# Nanobody mutations at the SdhE interface

The target is the FAD assembly factor SdhE from Thiotrichaceae.

Target sequence: MTEQQQAERLVRLRWACRRTLQALDRPLGNFLRDCFQSLDMGEQFAFERLLKSKDQEILDWLIGNRQPRDTGMCAIIEKVRQHHDNTAGE

Starting nanobody, numbered sequentially rather than by an antibody scheme: EVQLLESGGGEVQPGGSLRLSCAASGFTVSDYLMSWYRQAPGKQREWVSNISRNGDISYAESVKGRFTISRDNAKNTLYLQMSSLRAEDTAVYYCARTRTGRGFFSMVWGQGTLVTVKP

Co-folded model of the target and the binder:
Amino acid sequence: MTEQQQAERLVRLRWACRRTLQALDRPLGNFLRDCFQSLDMGEQFAFERLLKSKDQEILDWLIGNRQPRDTGMCAIIEKVRQHHDNTAGE
Amino acid sequence: EVQLLESGGGEVQPGGSLRLSCAASGFTVSDYLMSWYRQAPGKQREWVSNISRNGDISYAESVKGRFTISRDNAKNTLYLQMSSLRAEDTAVYYCARTRTGRGFFSMVWGQGTLVTVKP
């Protein structure tokens, strides 16, 4: 993937992090900004799958009401949650 | 101390209506994402409706057009107006406050109020 293709991908993902449920904007957007590019390829794909989910599903996963069936999605949800918790006072 | 207290549950015939109330204390309802959830016997708790800090409202597909969430800031109370009730709406209904901003993700739950739609 070229540098230009990667930049275009990040722009699309930034749009995908903007949700109708505004409570998700900061946890998802901050994770994309701060953590996404450090993930391995499988983790990056899991985050992209996460963003295709409905807002209420994502919220329920983040707050622990439900778990995704996919273990890769479970792992990425935990990373998003941890990053939010580590930076919530900022 | 943060508390949520639901009321208004009861028995009703199919097609009937009920209004649920959730009195909040220890915080201001308009400062949080407020929600209704429900849990039918033997099933996982399922989301019903949200009202966000800025007043944006959303509903689960199964209740759209039949249920209305609202809040009364002067009374610090969340409401769920339910109409055209069906047997599958039978559940314990819970009021919830969701914290997603500063601090850890967390929810505060009420004790629940039982709604029974008789066949």

All structures and binding effects described here are computed predictions, not measurements.

## CDR2 beside target Gln22 and Gln56

The first mutant, binder Asn54 to His, shows no real change in predicted affinity. Asn54 hydrogen bonds to target Gln22, whereas histidine only grazes it. Since the bond goes at no evident cost, it probably contributes little. The starting design remains the parent, on which the next mutant is built.

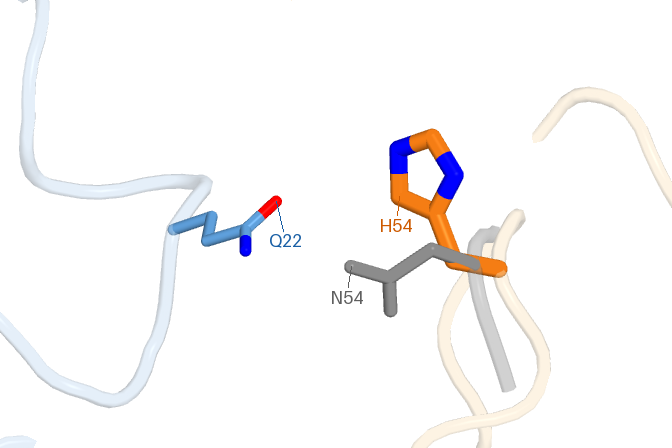
Binder Asn54 to His beside target Gln22, with the old side chain in gray, the new one in orange and the target in blue. Each close-up shows one of several predicted models, with close polar atoms joined by dashes; the text follows the consensus of the predictions, so the two can differ.

Should Asn50 to Tyr be adopted, the target is predicted to be held far more weakly. Asn50 hydrogen bonds to target Gln56, which also contacts binder Tyr37 and Trp47. The mutant cannot be placed reliably, so its contacts are unknown, but a bulky ring may not fit this cluster. Asn50 stays.

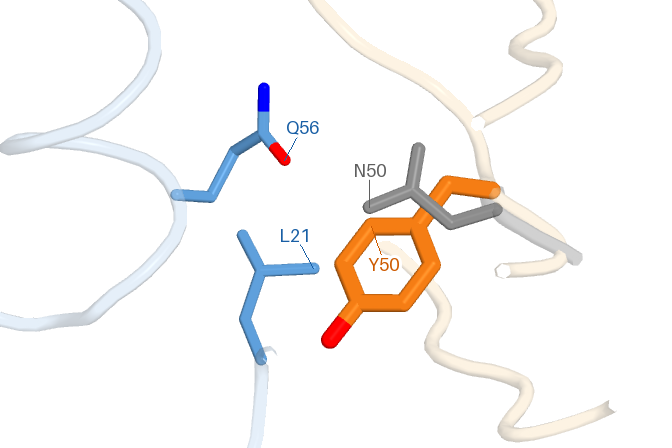
Binder Asn50 to Tyr, with target Leu21 and Gln56.

## CDR3 and the target's C-terminal region

With Phe105 to Tyr, modelled binding is worse. Phe105 sits against target Pro27, Leu62, Ile63, Arg81 and His84, and there is no trustworthy model of the tyrosine complex. One plausible cost is burying a hydroxyl in a largely nonpolar patch without a hydrogen bond partner.

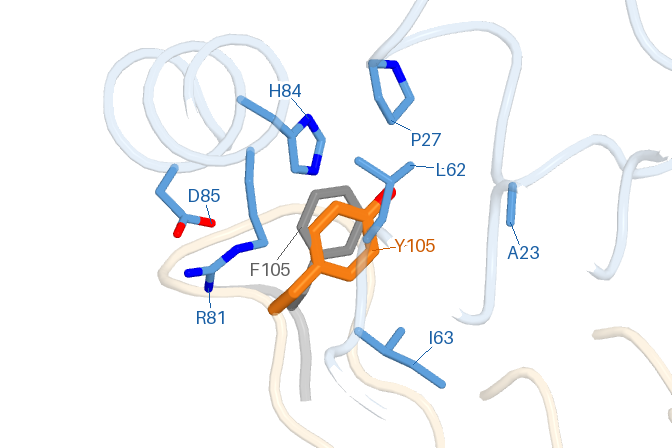
Binder Phe105 to Tyr among target Pro27, Leu62, Ile63, Arg81 and His84.

As for Gly101 to Val, the nanobody is expected to bind about as well as before. The glycine's backbone hydrogen bond to target His84 fades to a light touch, while the backbone of binder Arg45 gains a bond to target Asn65. These changes may offset each other, or both may be minor. The parent is kept.

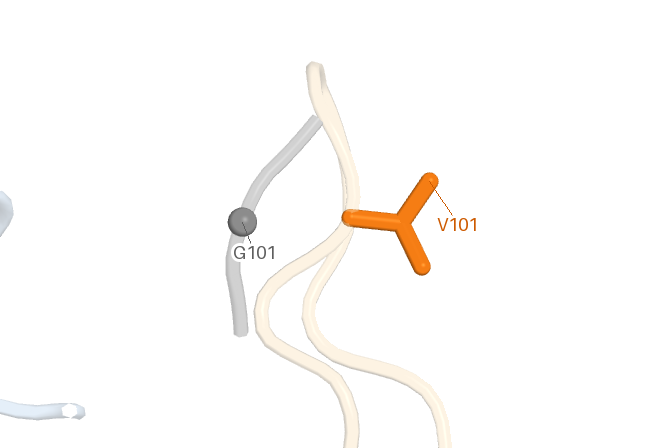
Binder Gly101 to Val, with no target residue near enough to draw.

The Phe104 to Gly mutant shows a gain in predicted affinity and becomes the parent. The phenyl ring rests on target Asp85, whereas glycine only skims His84, Asp85 and Ala88. Elsewhere, binder Trp109 now packs against target Asn65. An aromatic ring is an indifferent partner for a carboxylate, and glycine's flexibility may let the loop settle more comfortably.

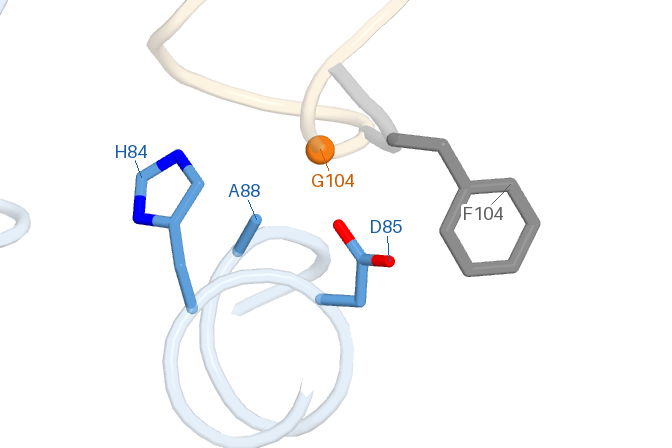
Binder Phe104 to Gly, with target His84, Asp85 and Ala88.

## Polar side chains in CDR2 and CDR3

Should Arg53 to Ser be adopted, the target is expected to be held about equally tightly, so the parent stands. Neither side chain has a lasting contact with the target. The mutant loses the hydrogen bond from binder Gln44 to target Arg66 and the packing of Trp109 against target Asn65, which suggests that neither is essential.

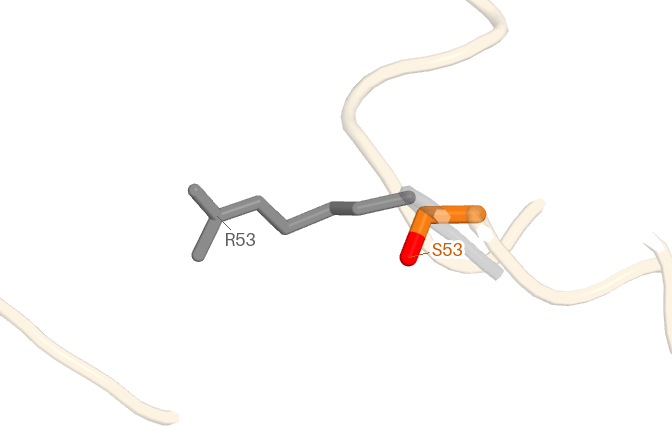
Binder Arg53 to Ser, with no target residue close enough to show.

Under Arg102 to Lys, computed binding is essentially unaffected. Arginine hydrogen bonds to the backbone of target Glu90, while the shorter lysine just brushes Ala88, and binder Leu33 picks up packing against target Leu21. Glu90 ends the target chain and may be too mobile to make a useful anchor.

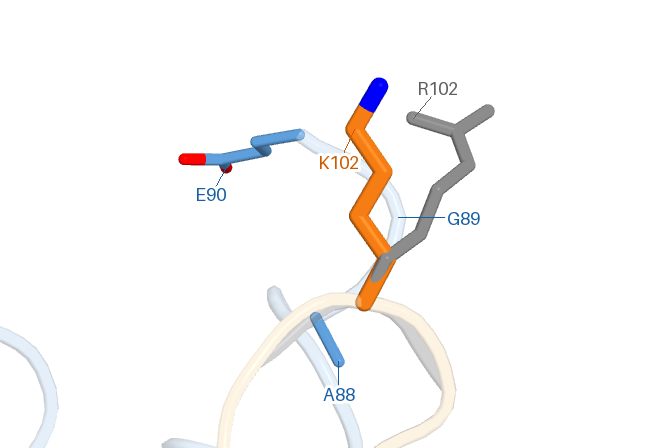
Binder Arg102 to Lys near target Ala88, Gly89 and Glu90.

As for Asn54 to Lys, predicted binding ends up about where it was. In this parent Asn54 is only in marginal contact with target Gln22, and so is lysine. As with histidine, the position seems too peripheral for the side chain to matter much. Neither lysine mutation is carried forward.

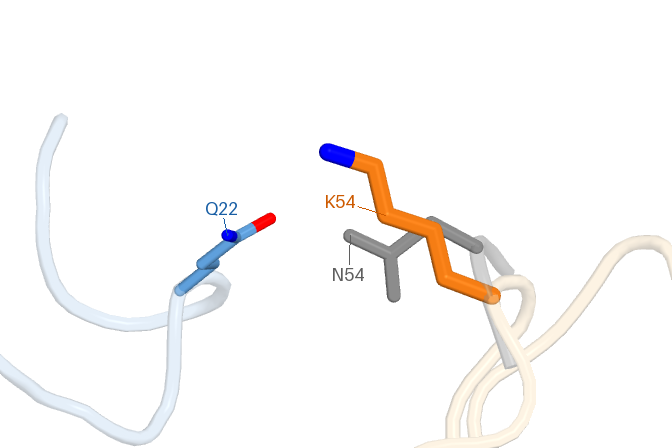
Binder Asn54 to Lys beside target Gln22.

The Asn50 to Gln mutant shows a large loss in predicted affinity. The parent's asparagine hydrogen bonds to target Gln56, and the mutant yields no dependable bound structure. Glutamine offers the same amide one methylene farther out, so this result and the tyrosine one together suggest a site with little room for a longer side chain.

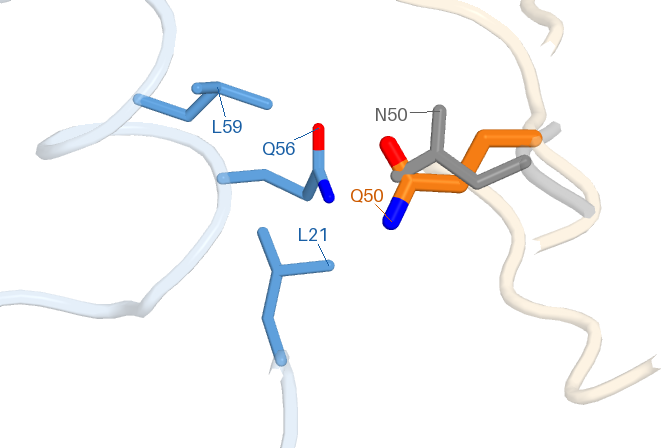
Binder Asn50 to Gln, with target Leu21, Gln56 and Leu59.

Should Ser52 to Gln be adopted, the target is predicted to be held far more tightly. Serine makes no consistent contact, but glutamine hydrogen bonds to the backbone of target Thr20 and Gln22 and packs against Leu21. Its amide can both donate and accept hydrogen bonds, and it apparently has the reach to meet this stretch of main chain.

Other contacts shift too. Binder Leu33 gains packing with target Leu21, the Arg45 backbone bonds to target Asn65, and Thr100 bonds to the backbone of target Ala23. The Gln44 bond to target Arg66 and the Trp109 contact with target Asn65 drop out. This mutant, carrying Gln52 and Gly104, becomes the parent.

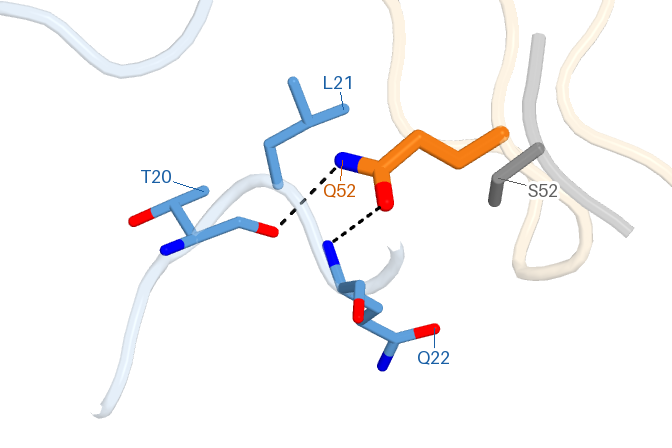
Binder Ser52 to Gln, with target Thr20, Leu21 and Gln22.

## CDR3 along the target's helices and tail

With Met107 to Asp, modelled binding is worse. Methionine lies against target Ile63, which aspartate hardly reaches. Binder Gln44 also trades packing for a hydrogen bond at target Arg66, and Arg45 loses its backbone bond to target Asn65. The likeliest cost is replacing a hydrophobic contact with a charge beside a nonpolar side chain. Met107 stays.

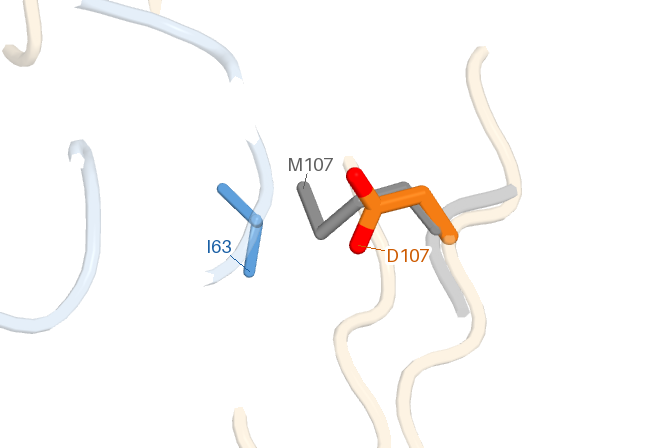
Binder Met107 to Asp beside target Ile63.

As for Arg102 to Ser, the nanobody is predicted to bind about as well as the parent, which is retained. Arginine here only grazes target Gly89, and serine does the same at Ala88. Neither length nor positive charge seems necessary opposite the target's tail.

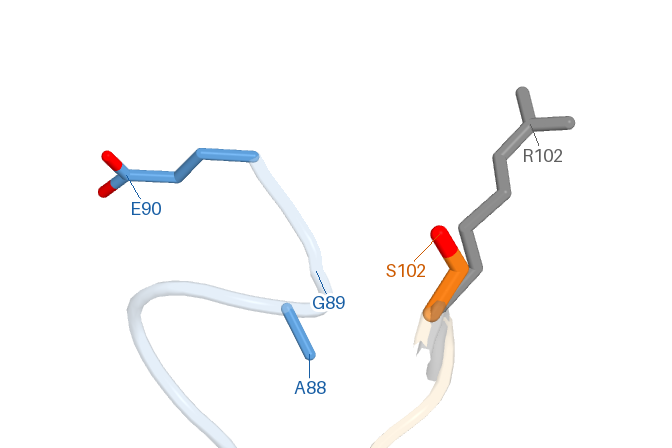
Binder Arg102 to Ser near target Ala88, Gly89 and Glu90.

The Phe105 to Leu mutant shows no appreciable change in computed affinity and is not kept. Leucine preserves the packing against target Leu62 and the backbone hydrogen bond to Asp85, gives up Pro27, Arg81 and His84, and adds Ile63. Binder Thr100 now covers target Pro27, so redistributed packing may make up for the missing ring.

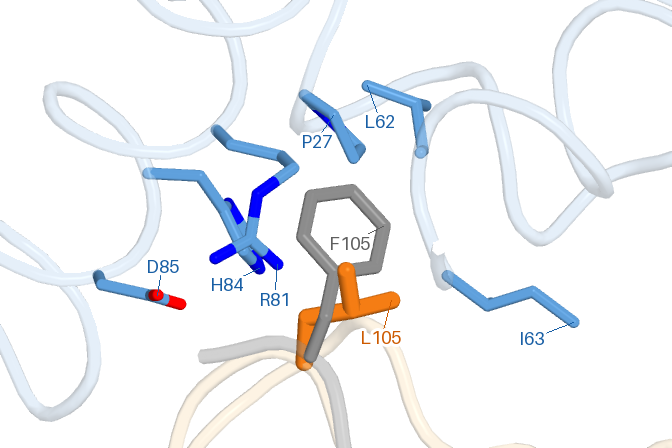
Binder Phe105 to Leu among target Pro27, Leu62, Ile63, Arg81, His84 and Asp85.

Should Thr98 to Leu be adopted, the target is expected to be held more tightly. Threonine only skims target Leu59 and Ile63, whereas leucine packs against Leu59. A longer, nonpolar side chain probably covers this hydrophobic helix face better.

Binder Phe105 also gains contact with target Leu59 and Ile63 while leaving Arg81. Asn54 regains its bond to target Gln22, and Thr100 loses both its bond and its packing at target Ala23. Leu98 joins Gln52 and Gly104 in the parent.

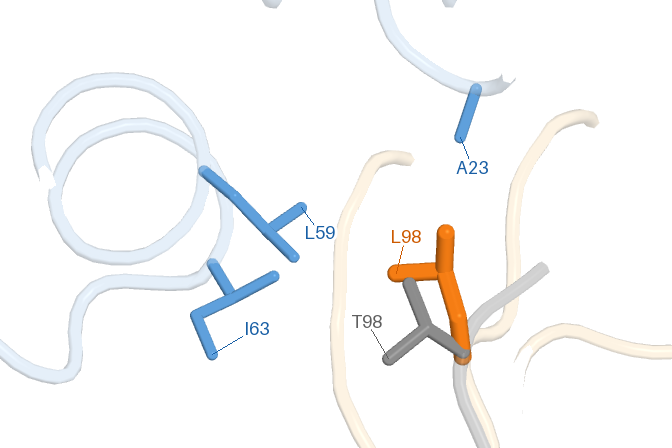
Binder Thr98 to Leu, with target Ala23, Leu59 and Ile63.

Under Phe105 to Leu, now alongside Leu98, predicted binding is again about the same. Leucine keeps target Pro27, Leu62 and His84 but lets go of Leu59 and Ile63, and the Asn54 bond to target Gln22 disappears. Aromaticity seems dispensable in both backgrounds, though the parent keeps Phe105.

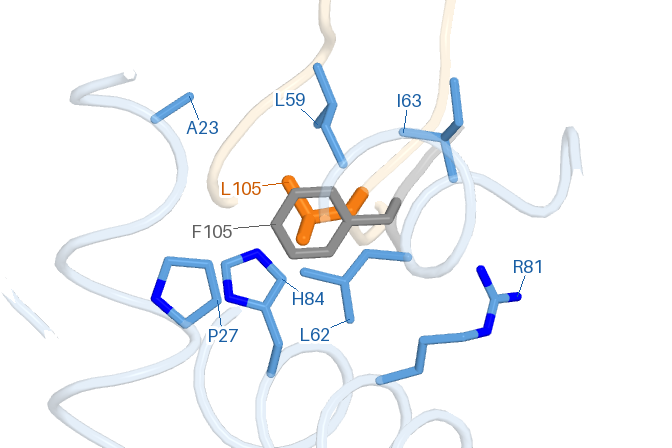
Binder Phe105 to Leu among target Pro27, Leu59, Leu62, Ile63 and His84.

## CDR2 at target Thr20 to Gln22

As for Gln52 to Lys, the nanobody is predicted to bind far worse. Lysine still packs against target Leu21 and bonds to the Thr20 backbone, but the bond to the Gln22 backbone is gone, as is binder Asn54's bond to that residue. Lysine cannot accept a hydrogen bond, and partly burying its charge may add to the penalty.

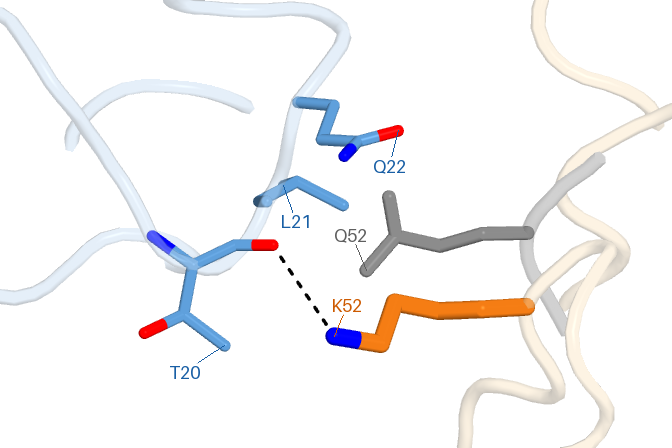
Binder Gln52 to Lys, with target Thr20, Leu21 and Gln22.

The Gln52 to Thr mutant shows a loss in predicted affinity. The bonds to the backbone of target Thr20 and Gln22 vanish, leaving a faint contact with Leu21. Like serine, threonine is polar but appears too short to span the gap. Gln52 stays.

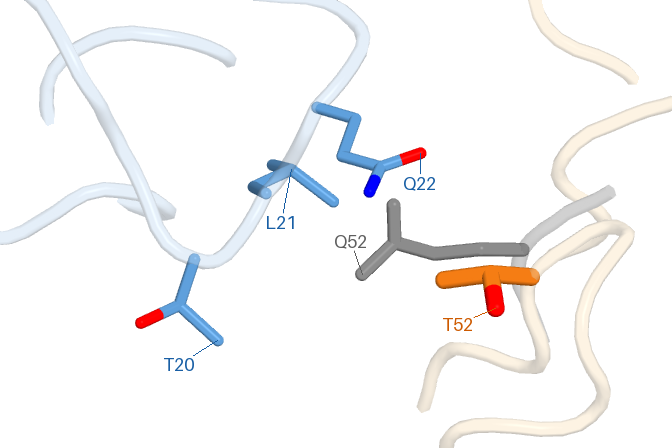
Binder Gln52 to Thr, with target Thr20, Leu21 and Gln22.

## CDR3 around target His84

Should Gly101 to Lys be adopted, the target is expected to be held about as tightly as before. Glycine lightly touches target His84, Ala88 and Glu90, and lysine finds no stable partner. As with valine, there seems to be little to gain or lose here, and the parent is unchanged.

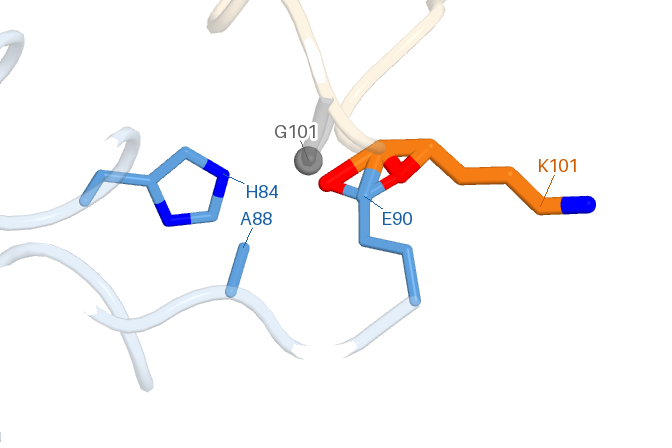
Binder Gly101 to Lys, with target His84, Ala88 and Glu90.

With Phe105 to Met, modelled binding is essentially unaffected, and Phe105 is retained. Methionine packs against target Pro27, Leu62 and His84 and loses Leu59 and Ile63, just as leucine does in this parent. A flexible hydrophobic side chain apparently fills the patch well enough.

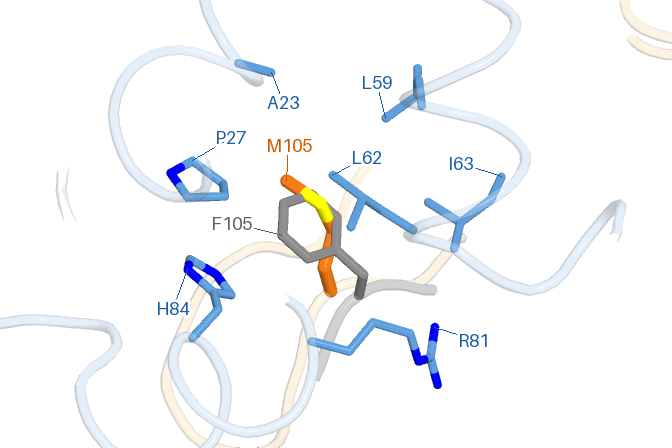
Binder Phe105 to Met among target Pro27, Leu59, Leu62, Ile63 and His84.

## The whole interface

The best design of the series combines Ser52 to Gln, Thr98 to Leu and Phe104 to Gly. It is predicted to bind far better than the starting nanobody, and its interface is modelled with confidence.

Final sequence: EVQLLESGGGEVQPGGSLRLSCAASGFTVSDYLMSWYRQAPGKQREWVSNIQRNGDISYAESVKGRFTISRDNAKNTLYLQMSSLRAEDTAVYYCARLRTGRGGFSMVWGQGTLVTVKP

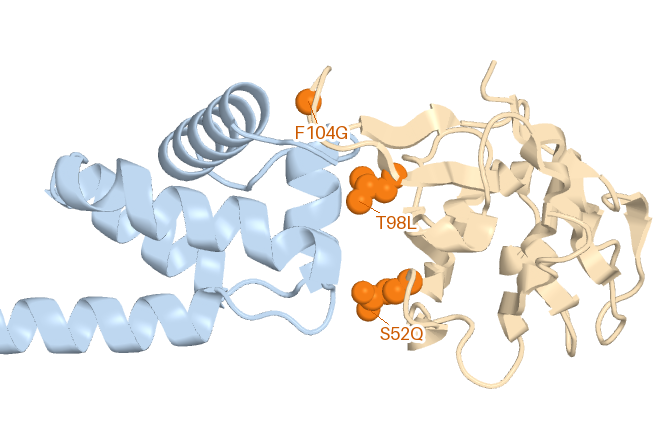
The final complex, with the target in pale blue, the binder in pale orange and the side chains that differ from the start as orange spheres.

In CDR2, the predictions favor neutral amides of particular lengths: Gln52 to reach the backbone of target Thr20 and Gln22, and Asn50 to meet target Gln56. In CDR3, they favor hydrophobic side chains: Leu98 against target Leu59, Met107 against Ile63, and Phe, Leu or Met at binder position 105 against target Pro27, Leu62 and His84. Glycine is preferred to phenylalanine at position 104, where its backbone bonds to target Asp85 in the final model.

Other binder residues support the modelled interface but are untested by mutation. Leu33 meets target Leu21, Tyr37 bonds to target Gln56 and Asp60, Trp47 rests on target Gln56, and Gln44 and Arg45 engage the target's loop at Asn65 and Arg66.

Binder positions 53, 54, 101 and 102 tolerate the substitutions tried, with no predicted benefit. The changes to avoid, according to the predictions, are a longer side chain at 50, a short or positively charged one at 52, a ring hydroxyl at 105 and a carboxylate at 107.